The site posed a problem of mixed chemistry. On an almost entirely helical surface, tyrosine rings, leucines, sulfur-containing side chains and small alanines lay among lysines and acidic residues, so a binder had to cover nonpolar ground while accommodating charges of both signs. The target was a tetratricopeptide repeat protein from Bacillota, possibly just one domain of it, and the binder was a 94-residue minibinder. Every structure and effect described here came from computational prediction, and none was measured.

Target sequence: MTKEQFKEALVEKIGGTSFGDEIIEELTVDFDPQKYAQNAKDKLDDRTGAILGWAHKYYENGEYAKAAAEYEKACVVMKALEAIK

Starting binder sequence: DEEEEEERREEEIKKKLEKWAEKLAKGEDVDIPEVLEAMAELFDIAWEKLEELERPEEDDDDDEVKKILAALSELLDLIEEVAKLLRKRVEKDD

Predicted starting complex, target first:
């Protein structure tokens, strides 16, 4: 799979929003034809952990709009994980 | 039995979130912390489905994989929809 094909798959799944475009850039900036899937999974797993951690803290603090926004981000990350399988 | 209980819990949470999404879209009141807790539970269920796809299972065929993917996509779309509606509601009210 080429870098361009990988990027197109991500754009189709999560493209068109500021956060989705940020994730696409993060996953494609260091594209390696032999390791790209594992590198992307590692980055997305790290992102998921951070996002859910913030969602939990915002919920505990009563910052409900921010908690909801983190779950929006989590869905984008999950869709990216789905796309690279 | 455990698998049946998980499916029942998943469907129950889906129906709650669907009802709350409808209420939010109509401008009706919802218990915001309760909505967020249900979203968290359904996200955990979605994460479990993703982990099933990542494990090498001897019994998984193309039809089973497609069912899991469809279920996952449906859950994520619902969570995302509710999250957007809830965020806009809280930002307007506060």
């Amino acid at each position: 799979m080429t870098k361009e094909q990988f990027k197109e798959a991500l754009v189709e799944k999560i493209g068109g929003t500021s956060f989705g475009d940020e994730i696409i850039e993060e996953l494609t900036v260091d594209f390696d034809p032999q390791k790209y899937a594992q590198n992307a999974k590692d980055k997305l797993d790290d992102r998921t952990g951070a996002i859910l951690g913030w969602a939990h803290k915002y919920y505990e603090n009563g910052e409900y709009a921010k908690a909801a926004a983190e779950y929006e981000k989590a869905c984008v990350v999950m869709k990216a994980l789905e796309a690279i399988k | 039995d455990e698998e049946e209980e998980e499916e029942r819990r998943e469907e129950e949470i889906k129906k709650k979130l669907e009802k709350w999404a409808e209420k939010l879209a109509k401008g009706e009141d919802v218990d915001i912390p309760e909505v967020l807790e249900a979203m968290a539970e359904l996200f955990d269920i979605a994460w479990e489905k993703l982990e099933e796809l990542e494990r090498p299972e001897e019994d998984d065929d193309d039809d089973e994989v497609k069912k899991i993917l469809a279920a996952l996509s449906e859950l994520l779309d619902l969570i995302e929809e509710v999250a957007k509606l809830l965020r806009k509601r809280v930002e307007k009210d506060d």

The binder met the target with its second and third helices. Helix 2 ran from the target's Tyr59 and Tyr64, past Tyr71 and Met78, to Lys41 and Lys85. Helix 3 came back alongside it, from the target's Glu82 past Lys79, Cys75 and Glu72 to Ala65. In each round a script made one or two swaps in the current lead, the best design up to that point, and the variant was compared with that lead.

Round 1 combined P33H and E54R, and predicted affinity fell. The binder's Pro33 had rested against the target's Tyr59 and Tyr64; histidine kept that arrangement and added a hydrogen bond to Tyr64. The binder's Glu54 had formed a salt bridge with the target's Lys41 and touched Lys85, whereas arginine paired with the target's Asp45. The binder's Leu36 also lost the target's Ala68. A positive charge near two lysines may have been costly, but the two swaps could not be judged separately.

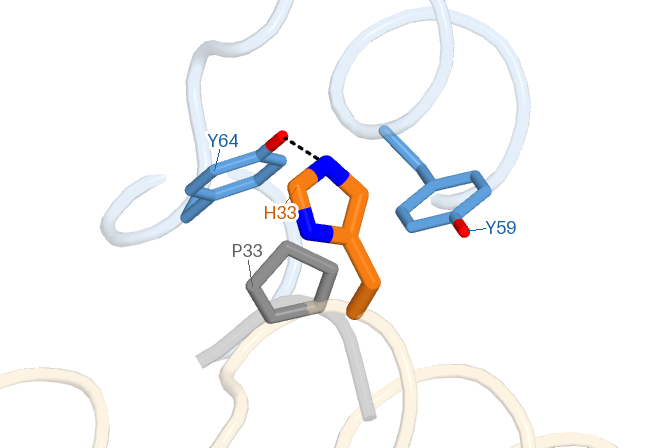
P33H beside the target's Tyr59 and Tyr64, with the old side chain in gray, the new one in orange and target residues in blue. Each close-up shows one of several predicted models, with close polar atoms joined by dashes; the description keeps to bonds found in a majority of the models.

In round 2, E54D with K84R was predicted to be tolerated. The shorter acid at binder position 54 moved its salt bridge from the target's Lys41 to Lys85, while arginine at 84 only grazed the target's Glu72, which lysine had lain against. Both charges were preserved, which probably explained the lack of change. The starting design remained the current lead.

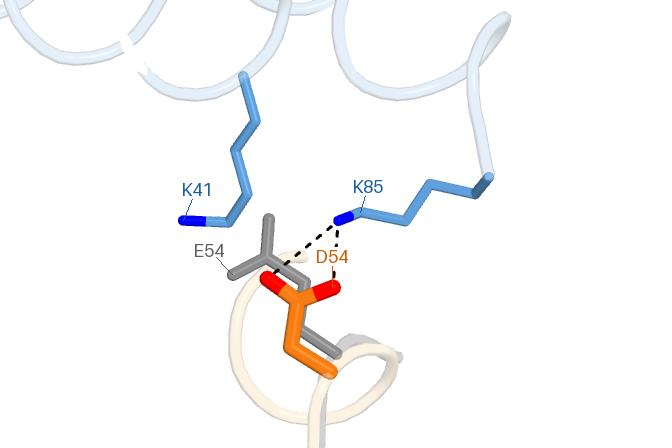
E54D with the target's Lys41 and Lys85.

Round 3 tested A83H alone, and computed binding went down sharply. The binder's Ala83, on helix 3, had faced the target's Ala68, Tyr71 and Glu72 with only the faintest contact. With histidine there, the binder could not be placed reliably on the target. The likely reading was that alanine's sparse contacts reflected a tight space with no room for a ring.

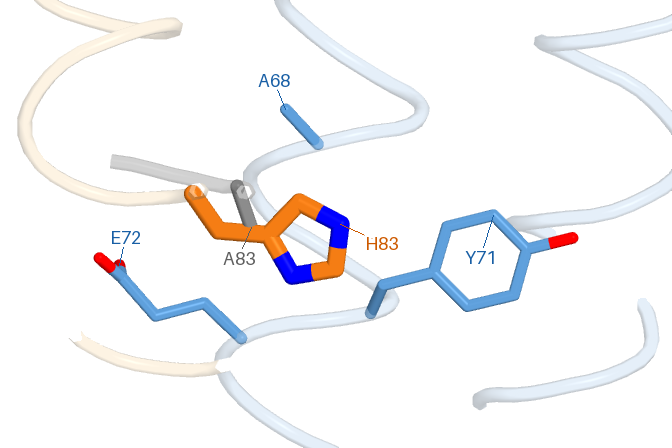
A83H with the target's Ala68, Tyr71 and Glu72.

L72F and L86Q, in round 4, were predicted to be severely damaging. The binder's Leu72 had leaned on the target's Glu82, and its Leu86 had covered the target's Ala68. The variant had no dependable bound arrangement from which to read new contacts. Either extra bulk at 72 or a polar amide over an alanine could have been responsible.

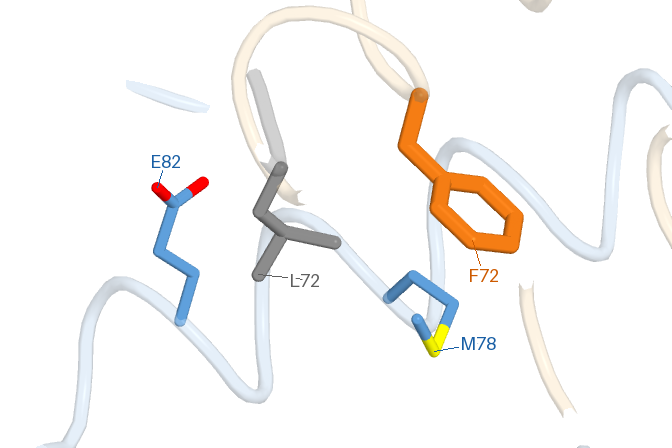
L72F with the target's Met78 and Glu82, the variant laid onto the earlier design's pose.

Round 5 paired W47H with I79W, and predicted affinity dropped steeply. The binder's Trp47 had spanned the target's Thr48, Met78 and Leu81; the smaller, more polar histidine just brushed Met78. At binder position 79, tryptophan extended beyond isoleucine's partner, the target's Cys75, to Tyr71 and Ala74. Farther away, the binder's Leu36 reached the target's Tyr71, but its Pro33 and Glu37 lost hold of Tyr59. Uncovering one nonpolar patch and crowding another were both plausible causes.

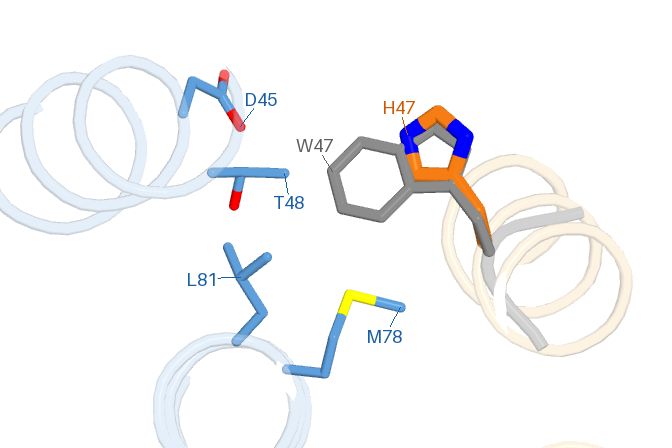
W47H with the target's Asp45, Thr48, Met78 and Leu81.

For round 6 the swaps were E54D and L76E, which were predicted to weaken binding greatly. The binder's Leu76 had nestled among the target's Cys75, Met78 and Lys79, and the variant yielded no trustworthy complex. Because E54D had been part of a tolerated pair in round 2, suspicion fell mainly on L76E. Burying a carboxylate against cysteine and methionine would mean stripping away its water with little in return.

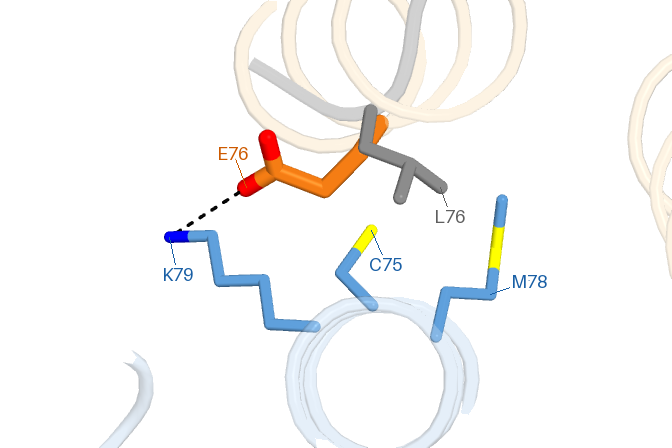
L76E with the target's Cys75, Met78 and Lys79.

Round 7 brought M39L and L50F, and predicted affinity rose. On helix 2, Leu39 met the target's Tyr71 as methionine had, and Phe50 took over leucine's place against the target's Met78 and Leu81. The binder's Leu36 gained contact with Tyr71 and its Leu53 made a backbone hydrogen bond to the target's Lys85, while its Phe43 parted from Tyr71 and its Leu69 from the target's Glu82. A broad ring may have covered the methionine and leucine more fully, though neither swap was tested alone. Both were carried forward in what became the current lead.

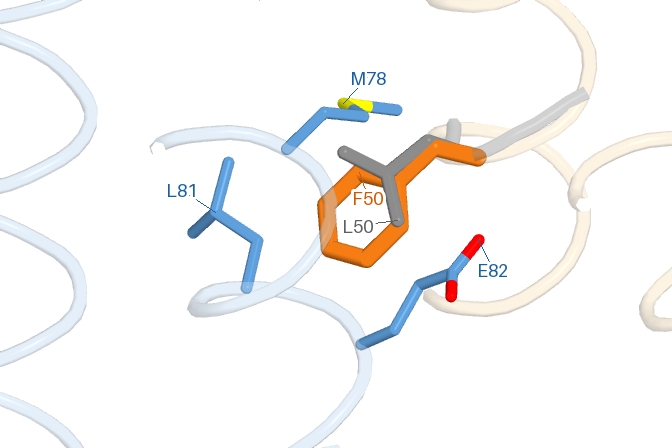
L50F with the target's Met78, Leu81 and Glu82.

With I79F in round 8, computed binding went down by a wide margin. The binder's Ile79 had sat against the target's Cys75, and phenylalanine reached Tyr71 as well. However, the binder's Ala40 lost Tyr71 and its Arg87 lost the target's Ala65. The ring probably wedged the surfaces apart, which suggested that the tryptophan at this position had contributed to the loss in round 5.

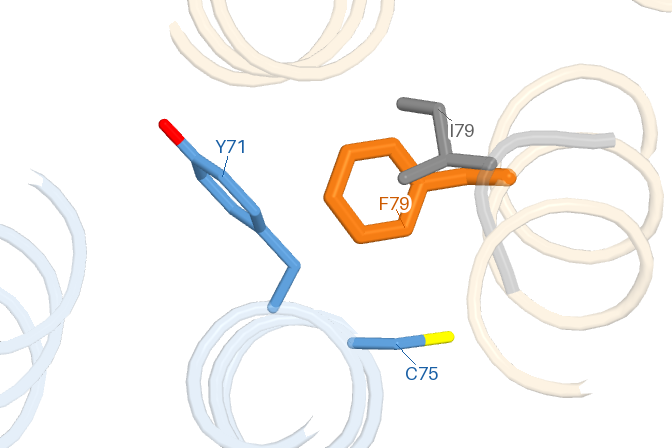
I79F with the target's Tyr71 and Cys75.

E80Q, the swap in round 9, left predicted affinity essentially unchanged. Glutamine at binder position 80 lay against the target's Cys75 just as glutamate had, and a hydrogen bond replaced the salt bridge to the target's Lys79. A neutral polar group of the same length apparently served equally well. The current lead kept its glutamate.

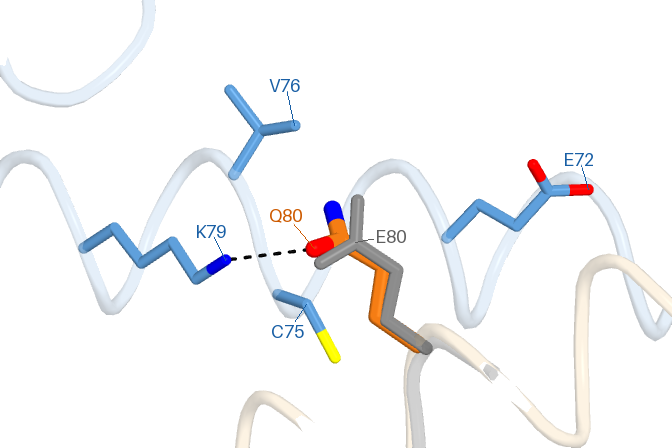
E80Q with the target's Glu72, Cys75, Val76 and Lys79.

Round 10 introduced P33Y and V90F, a pair predicted to be highly damaging. The binder's Tyr33 retained proline's partners, the target's Tyr59 and Tyr64, and Phe90 added Tyr64 to valine's contact with the target's Ala65. Yet the binder's Leu36 lost the target's Ala67, the hydrogen bonds from binder residues 37 and 53 disappeared, and the binder's Glu54 came close to the like-charged Asp45 of the target. Two new rings around Tyr64 may have shifted the whole binder, though their individual shares were unknown.

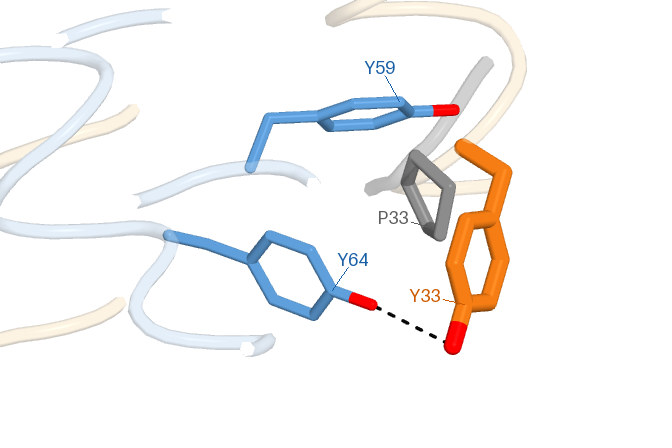
P33Y with the target's Tyr59 and Tyr64.

In round 11, F43L with I79M was predicted to weaken binding. The binder's Phe43 had covered the target's Thr48, Leu52, Ala74 and Met78; leucine gave up Thr48 and picked up Tyr71. The binder's Met79 stayed on the target's Cys75. Among several changes elsewhere, the binder's Glu80 approached the target's similarly charged Glu72, and the backbone hydrogen bond to the target's Lys85 was lost. A smaller side chain at 43 or a more flexible one at 79 might have loosened the fit.

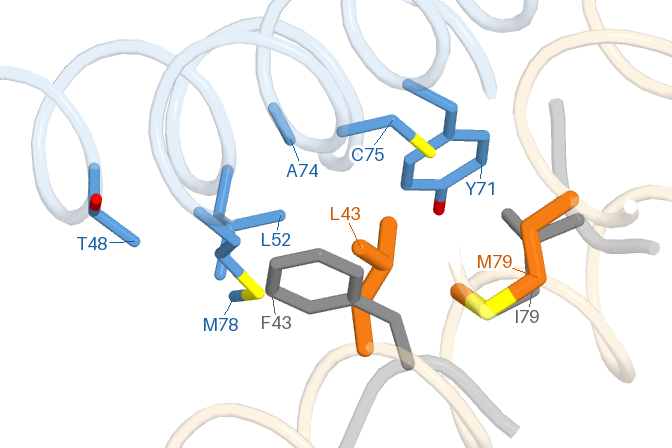
F43L and I79M with the target's Thr48, Leu52, Tyr71, Ala74, Cys75 and Met78.

F50V and A83Y followed in round 12, and predicted affinity fell drastically. No credible complex emerged. Valine removed the binder's ring from the target's Met78 and Leu81, while tyrosine put a ring where the binder's Ala83 had faced the target's Ala68, Tyr71 and Glu72. The result agreed with the crowding inferred from A83H, although F50V could also have contributed.

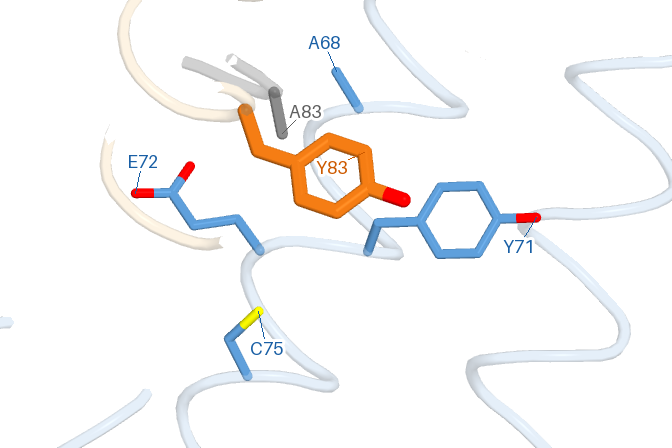
A83Y with the target's Ala68, Tyr71, Glu72 and Cys75.

Round 13 tried I79V, which was predicted to be tolerated. Valine preserved the contact with the target's Cys75, although the binder's Leu39 slipped away from the target's Tyr71. Taken with the tryptophan, phenylalanine and methionine variants, this suggested that binder position 79 suited a compact, branched side chain. With no gain, isoleucine stayed in the current lead.

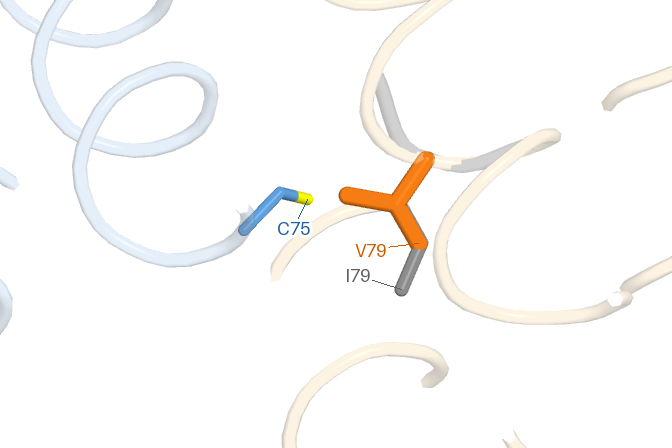
I79V with the target's Cys75.

Computed binding went down with L36Y in round 14. The binder's Leu36 had fitted among the target's Tyr59, Tyr64, Ala67, Ala68 and Tyr71. Tyrosine made a hydrogen bond to the backbone of the target's Ala55, and the binder's Phe43 regained Tyr71, but position 36 let go of Tyr64 and Ala68. The new bond evidently did not make up for the loss of leucine's close nonpolar fit.

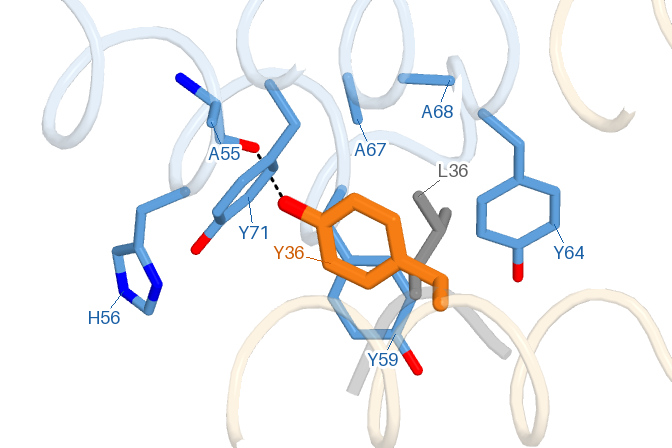
L36Y with the target's Ala55, His56, Tyr59, Tyr64, Ala67, Ala68 and Tyr71.

Round 15 joined E37D to K84R, and computed binding held steady. Aspartate at binder position 37 kept the hydrogen bond to the target's Tyr59 but no longer lay along that residue. Arginine at 84 settled against the target's Glu72, which lysine scarcely reached in the current lead. These charge-preserving swaps seemed to matter little, and neither was kept.

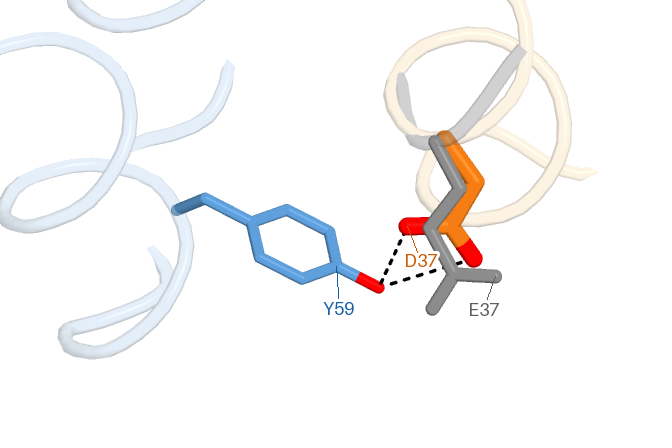
E37D with the target's Tyr59.

In round 16, E37F was predicted to be tolerated. Phenylalanine could not make glutamate's hydrogen bond to the target's Tyr59 and only skimmed that residue. The backbone of the binder's Pro33 formed a hydrogen bond to Tyr59 instead, and the binder's Leu39 lost the target's Tyr71. The side-chain bond thus appeared dispensable, perhaps because the backbone could stand in. The current lead was unchanged.

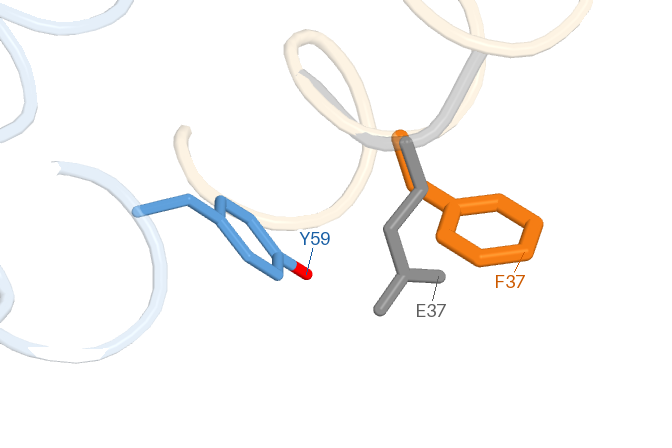
E37F with the target's Tyr59.

L76K, in round 17, was predicted to be damaging. Lysine stayed against the target's Met78 and Lys79 but lost leucine's contact with Cys75. The binder's Ala40, Phe50 and Leu72 also separated from the target's Tyr71, Met78 and Glu82, respectively. Together with round 6, this implied that binder position 76 disfavored either charge, with lysine perhaps less disruptive because its long hydrocarbon stem could partly mimic leucine.

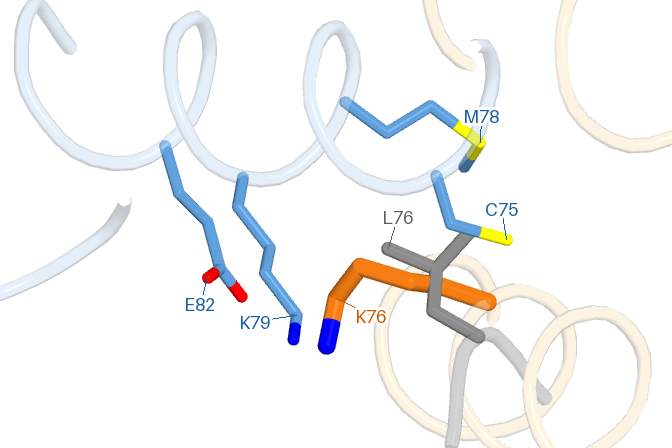
L76K with the target's Cys75, Met78, Lys79 and Glu82.

Round 18 made the swap R87H, and predicted affinity declined. Histidine kept the binder's contacts with the target's Ala65, Ala69 and Glu72, and the binder's Ala83 closed in on the target's Tyr71. However, arginine's salt bridge to Glu72 became a hydrogen bond. Charge pairing seemed to count for more here than at binder position 80, where a similar exchange had been neutral.

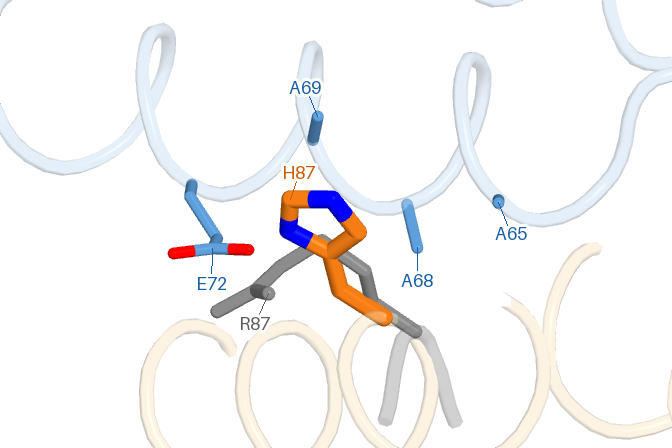
R87H with the target's Ala65, Ala68, Ala69 and Glu72.

In round 19, L69G was predicted to strengthen binding. The binder's Leu69, on helix 3, had no consistent target contact in the current lead, and glycine made only a marginal approach to the target's Glu82. The binder's Ala83 came against the target's Tyr71, while its Glu54 lost nonpolar contact with the target's Lys41 but kept the salt bridge. These contacts did not explain the gain; a small repositioning of helix 3 was one possibility. The swap was carried forward.

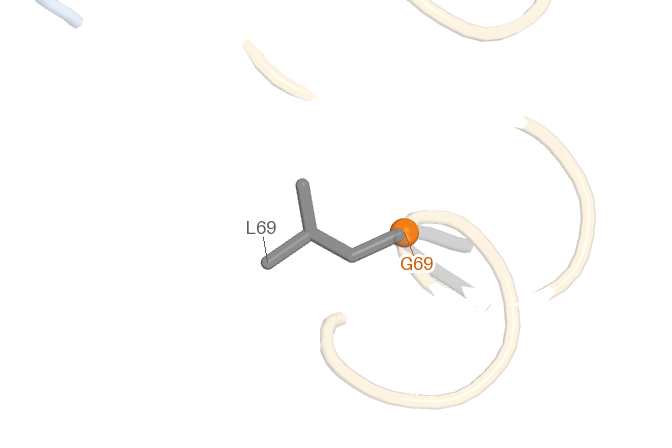
L69G, with no target residue close enough to be drawn.

The round 19 design was the best overall. It carried M39L, L50F and L69G, had a confidently modelled interface, and was predicted to bind far more strongly than the starting design.

Final binder sequence: DEEEEEERREEEIKKKLEKWAEKLAKGEDVDIPEVLEALAELFDIAWEKFEELERPEEDDDDDEVKKIGAALSELLDLIEEVAKLLRKRVEKDD

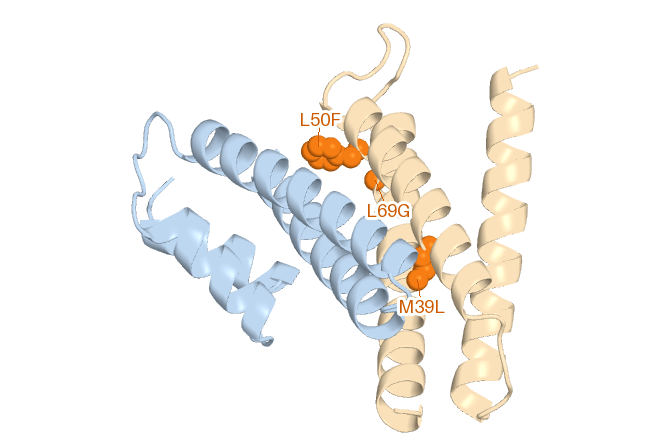
The whole final complex, with the target in pale blue, the binder in pale orange and the side chains that differ from the start as orange spheres.

Overall, the predictions favored a nonpolar core with side chains sized to each part of the target. On binder helix 2, that meant Leu36 among the target's tyrosines and alanines, and the large rings of Phe43, Trp47 and Phe50 around the target's Met78. The evidence for those rings, like that for Leu39 and Pro33, came only from paired swaps. On binder helix 3, the predictions favored leucine at 76, isoleucine or valine at 79 against the target's Cys75, a side chain as small as alanine at 83, and glycine over leucine at 69. Among the polar contacts, the binder's Arg87 paired with the target's Glu72 had the clearest support, whereas binder positions 37, 80 and 84 accepted the alternatives tried, and 54 accepted either acid. The changes to avoid, by these predictions, were rings at binder positions 79 and 83, a charge at 76, tyrosine at 36, and bulky aromatics added together at 33 and 90.